The target was an ABM domain-containing protein from Paucilactobacillus, possibly just one domain of it, with this sequence: MISIANQLNVTFGSKDLLTQYISNYPERSFKLLQSNNDPDDLQYQLIDVSNEPSIFKYGKSFSIIESSGSDELRGLFNFTFFKLNNDQIKSFVALTKLKIFDNSEKPFLRALLLKDNNNINEYILLTLWATNYDLDHWRDSTSYQAIFSSLVNPITPSYSNVYYPAT

The binder was a nanobody, which started as: EVQLVESGGGLVQPGGSLRLSCAASGFTFRRYFMAWFRQAPGKEREFVAESITEDYPGYGASVVGRFTMSRDDSKNTVYLQMNSLRAEDTAVYYCAAKGNTRYFRSRYYWGQGTLVTVSS

The site included an aspartate-rich target loop (S35 to L42), a short loop and strand (R74 to L76), a mostly helical stretch (A130 to D140) and another strand (Y159 to P165). Numbering is sequential along each chain and follows no antibody scheme. All structures and outcomes came from computation, not from an assay. Each round mutated the parent sequence, meaning the best binder so far.

Round 1 combined R30L, I52L and Y103L. The backbones of R30 and I52 had hydrogen-bonded to target N36, I52 had packed against target L76 and Y164, and Y103 had grazed target Y159. In silico, the mutations lowered affinity. L30 kept its backbone bond and L103 made no steady contact, while L52 retained only Y164. Leucine branches farther from the backbone than isoleucine and may have fitted less well.

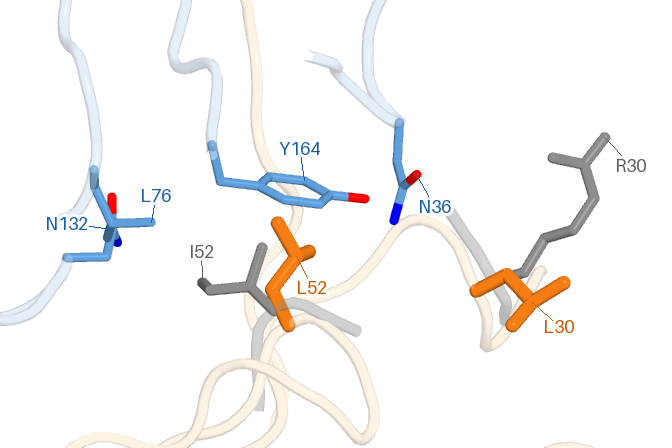
I52L and R30L near target N36, L76 and Y164, with old side chains gray, new ones orange and target residues blue. These views use one predicted model apiece and draw its polar contacts as dashes; the discussion ignores those that don't recur across predictions.

Round 2 paired Y56G with Y103R. Y56 had rested against target L76, Y164 and P165, whereas Y103 had only brushed Y159. The variant was predicted to engage the target far less strongly than the parent sequence. G56 lost all that packing, and R103 merely skimmed target S160. Removing an aromatic ring from a hydrophobic patch was probably the larger cost.

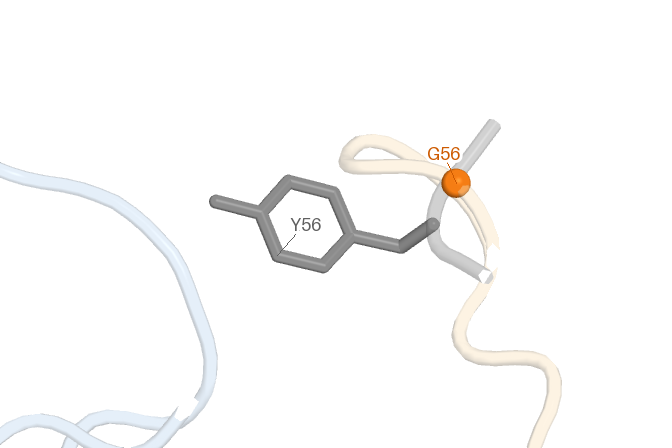
Y56G, with the old binder laid onto the new pose.

Round 3 tried I52A, T101Y and Y103R. I52 had contacted target N36, L76 and Y164, while T101 and Y103 had lightly touched target S160 and Y159, respectively. Introducing these mutations lowered predicted affinity. A52 kept only Y164, Y101 found no steady partner and R103 grazed S160. Alanine was plausibly too small to replace isoleucine.

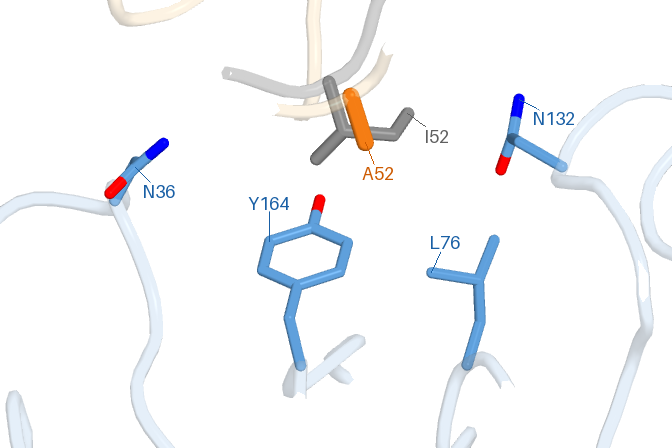
I52A beside target N36, L76 and Y164.

Round 4 brought R30K, F33M and G99R. R30 had its backbone bond to target N36, F33 lay against target N132 and V162, and G99 had no stable contact. In a word, the prediction was better, and all three mutations were carried forward. Yet K30 only grazed N36, M33 kept just N132, and R99 had no steady partner. These contacts did not explain the gain.

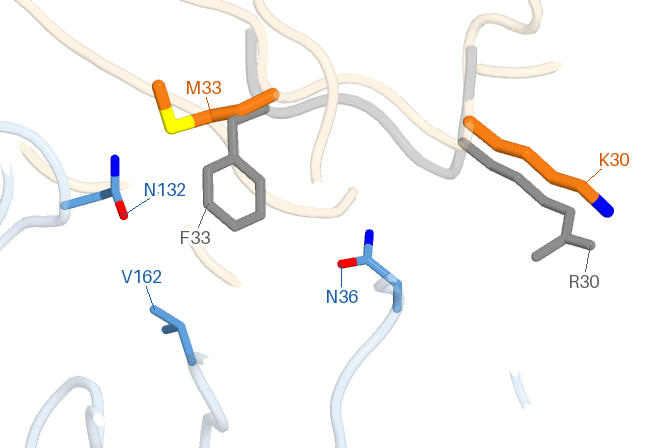
F33M and R30K with target N36, N132 and V162.

Round 5 tested Y59A and N100L. Y59 had skimmed target T131, and N100 had hydrogen-bonded to target N36. In silico, affinity was about unchanged, so the parent sequence stayed. L100 packed against target N132 and V162, A59 made no steady contact, and binder I52 lost its bond to N36. New packing may have offset the lost hydrogen bonds.

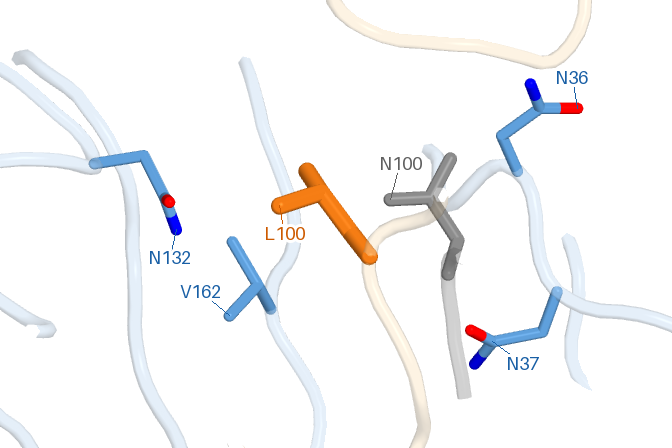
N100L among target N36, N37, N132 and V162.

Round 6 combined T53S and G58R. T53 had packed against target Y164, and G58 had scarcely reached target T131. This variant was predicted to engage the target more strongly and became the parent sequence. S53 kept Y164, while R58 lay against T131 and hydrogen-bonded to the target's A130 backbone. That added reach may have outweighed both repulsion from nearby target R74 and the loss of binder R31's salt bridge to target D38, though neither mutation was tested alone.

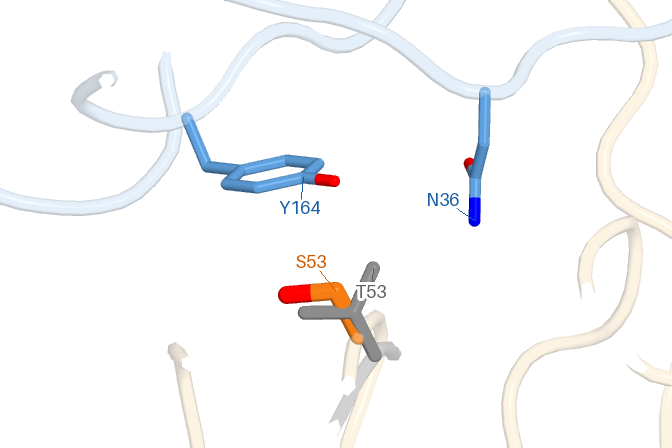
T53S beside target N36 and Y164.

Round 7 made E50Q and Y103S. E50 had packed against target T131 and N132 and hydrogen-bonded to the backbone of N132 and Y133; Y103 had brushed target S158 to S160. Introducing the pair sharply lowered predicted affinity. Q50 kept the packing but lost the Y133 bond, and S103 had no lasting contact. A carboxylate suits the exposed backbone NH groups at the start of a helix, so neutral glutamine may have been a poor substitute.

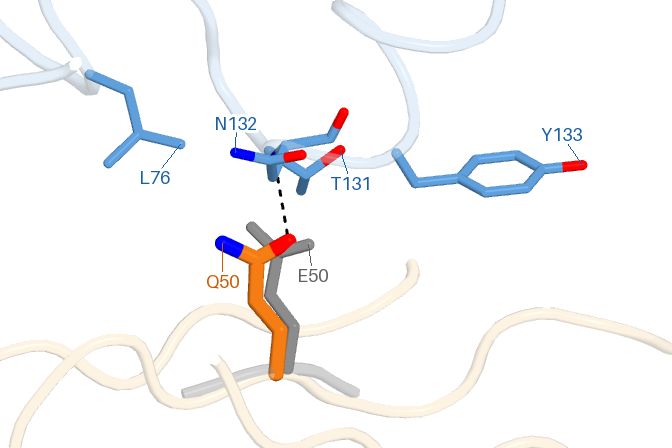
E50Q with target T131, N132 and Y133.

Round 8 introduced M33N, K98H and R102Y. M33 had leaned on target N132, K98 had formed a salt bridge with target D136, and R102 had packed against target Y159 and bonded backbone to backbone with S160. The predicted verdict was much worse. N33 only grazed N132, H98 hydrogen-bonded to it, and Y102 turned to target R139. Binder R99 and N100 also lost their bonds to the acidic loop. Giving up two positive charges against so acidic a site probably contributed.

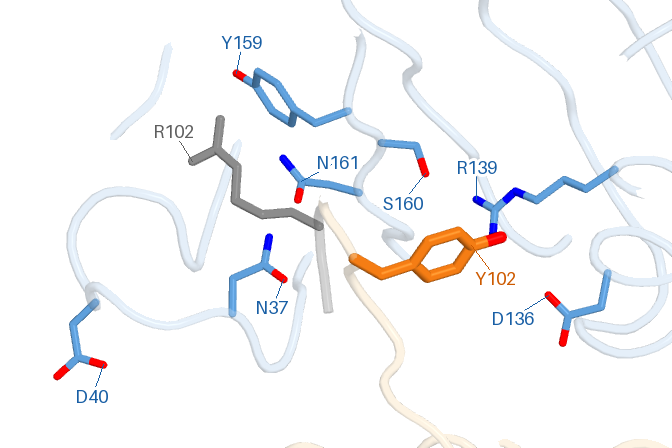
R102Y with target R139, Y159, S160 and N161.

Round 9 paired F29S with T101S. F29 had made no steady contact, and T101 had lightly touched target N37, D38 and S160. In silico, affinity rose, and both mutations joined the parent sequence. Contacts at the two positions were unchanged, but binder R102 gained a backbone bond with target D38 and packing against target N161. The benefit may have been indirect, through how the binder's loops settled.

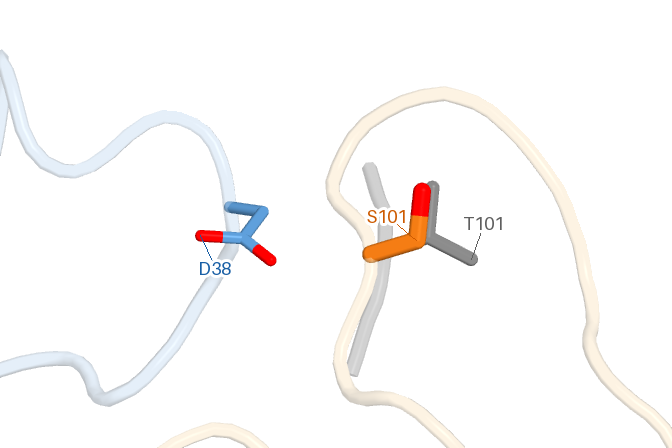
T101S near target D38.

Round 10 tried Y59W and N100K. Y59 had grazed target T131, while N100 had packed against target N37 and hydrogen-bonded to the backbone of N36 and D38. The variant engaged the target far less strongly in the prediction. W59 still only grazed T131. K100 held N36 and N37 but lost the D38 bond, and binder I52 slipped off target L76. The longer lysine may have disturbed a close fit despite its suitable charge.

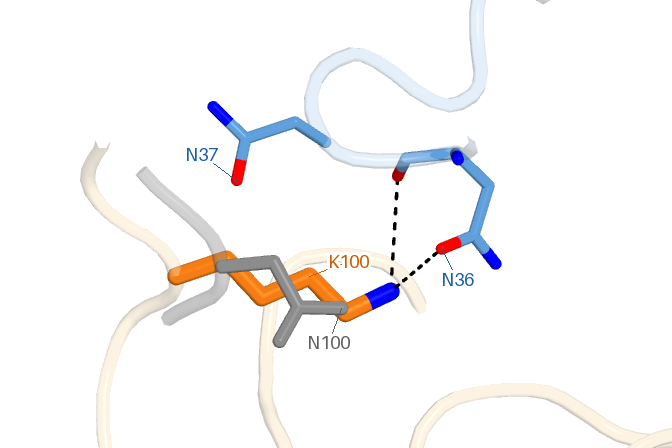
N100K beside target N36 and N37.

Round 11 made R31K and Y59R. R31 had spread across target N36, D38 and D40, with a hydrogen bond to N36 and a salt bridge to D40; Y59 had brushed target T131. Introducing them lowered predicted affinity. K31 kept only the salt bridge, R59 found no steady partner, and neighbouring R58 left target A130 and T131. Lysine lacks arginine's broad, flat hydrogen-bonding group, but the disturbance of R58 could have mattered as much.

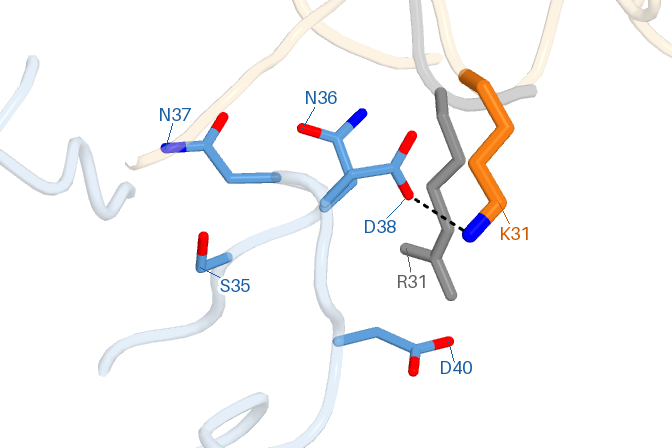
R31K with target N36, D38 and D40.

Round 12 combined Y32F, I52T and Y59W. Y32 and Y59 had skimmed target N36 and T131, respectively, while I52 had bonded to N36 and packed against target L76, V162 and Y164. Put briefly, the prediction was far worse. F32 lost its contact and W59 added none. T52 gained a hydrogen bond to target N132 but lost L76 and V162, suggesting that a polar group was a poor trade for hydrophobic packing. Binder R31 and R99 also lost their salt bridges.

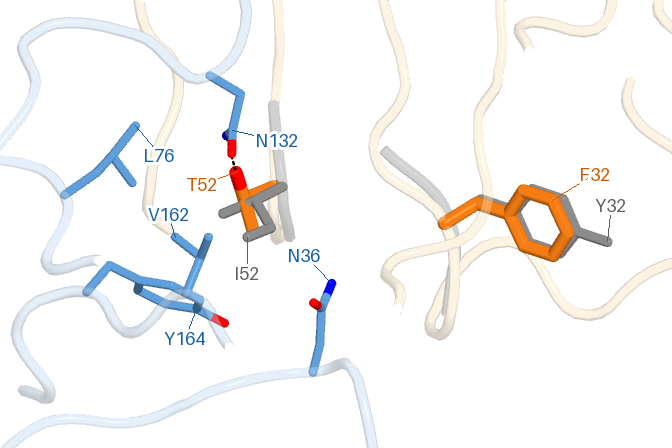
I52T and Y32F with target N36, L76, N132, V162 and Y164.

Round 13 tested R31L, Y56M and N100T. R31 and N100 had gripped the acidic loop, and Y56 had covered target G75, L76, Y164 and P165, hydrogen-bonding to the G75 backbone. In silico, affinity fell steeply. L31 retained only packing against target N36, M56 kept only Y164, and T100 was left with a hydrogen bond to target N37. Weakening the polar and hydrophobic patches together likely explained the drop.

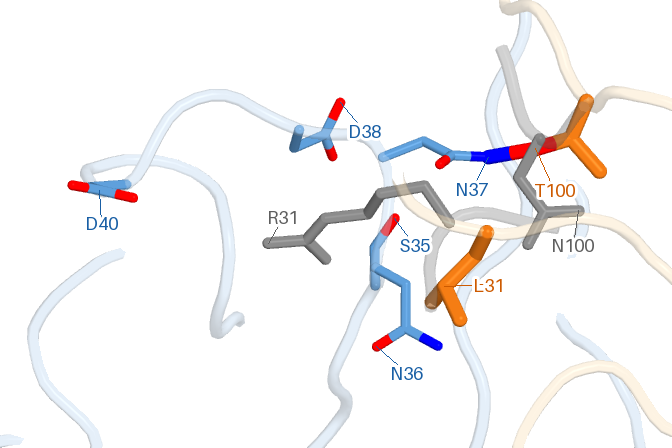
R31L and N100T beside target N36, N37, D38 and D40.

Round 14 brought I52E, K98F and Y103D. I52 had sat against the hydrophobic patch, K98 had paired with target D136, and Y103 by then rested on target P39 and Y159. The variant was predicted to engage the target far less strongly. It could not be placed reliably, so no new contacts could be read. Adding acids near an acidic surface while removing a salt bridge was a plausible cause.

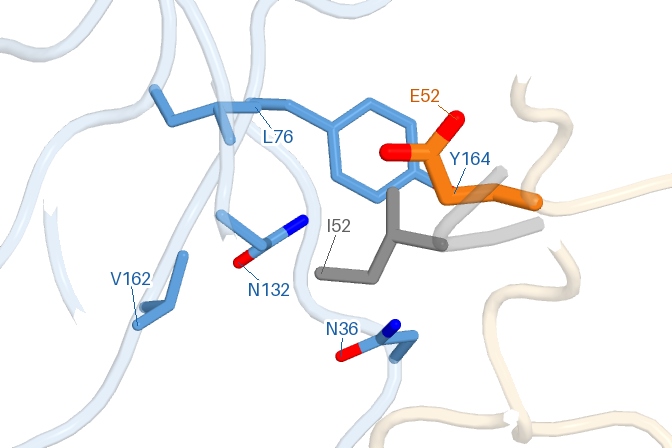
I52E with target L76, V162 and Y164.

Round 15 combined K30R, I52V and R105Y. The backbones of K30 and I52 had bonded to target N36, I52 had packed against target L76, V162 and Y164, and R105 had formed salt bridges with target D136 and D140. Introducing these mutations lowered predicted affinity. R30 only brushed target N36 and D40, V52 lost N36 and V162, and Y105 had no steady contact. The missing charge and the shorter valine may both have contributed.

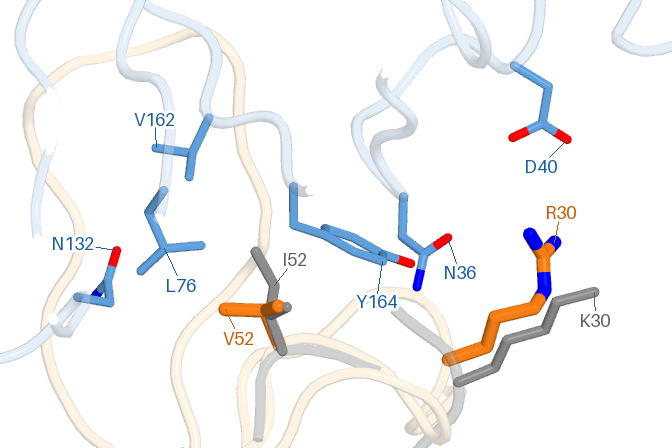
I52V and K30R with target N36, D40, L76, V162 and Y164.

The best design was therefore the one from round 9, carrying F29S, R30K, F33M, T53S, G58R, G99R and T101S. It had a confidently modelled interface and was predicted to bind far better than the starting nanobody. Its sequence was: EVQLVESGGGLVQPGGSLRLSCAASGFTSKRYMMAWFRQAPGKEREFVAESISEDYPRYGASVVGRFTMSRDDSKNTVYLQMNSLRAEDTAVYYCAAKRNSRYFRSRYYWGQGTLVTVSS

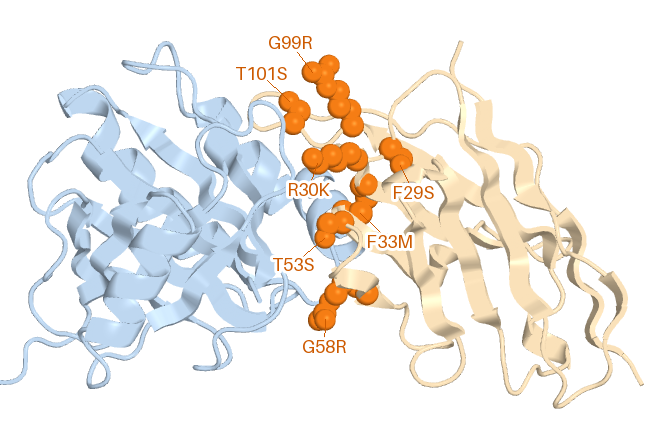
The final complex, with the target pale blue, the binder pale orange and side chains that differ from the start as orange spheres.

The predictions favored a binder that met this target's acids with positive side chains: R31, R99 and R102 against target D40, D38 and D41, respectively, K98 against D136, and R105 against D136 and D140. They also favored close packing around target L76 and Y164, supplied by the branched, hydrophobic I52 and the aromatic Y56, while framework F37 and F47 covered target Y133. Hydrogen bonds to the target's backbone completed the fit, from acidic E50 at the start of the helix, long R58 at A130 and compact N100 along the acidic loop.

The predictions disfavored designs that removed those salt bridges, neutralized E50, took the ring from position 56 or replaced I52, even with leucine or valine. Extra positive charge was not enough in itself, since variants with lysine at 100 or arginine at 59 or 103 fared worse. Because mutations always came in groups, each of these preferences remained an inference.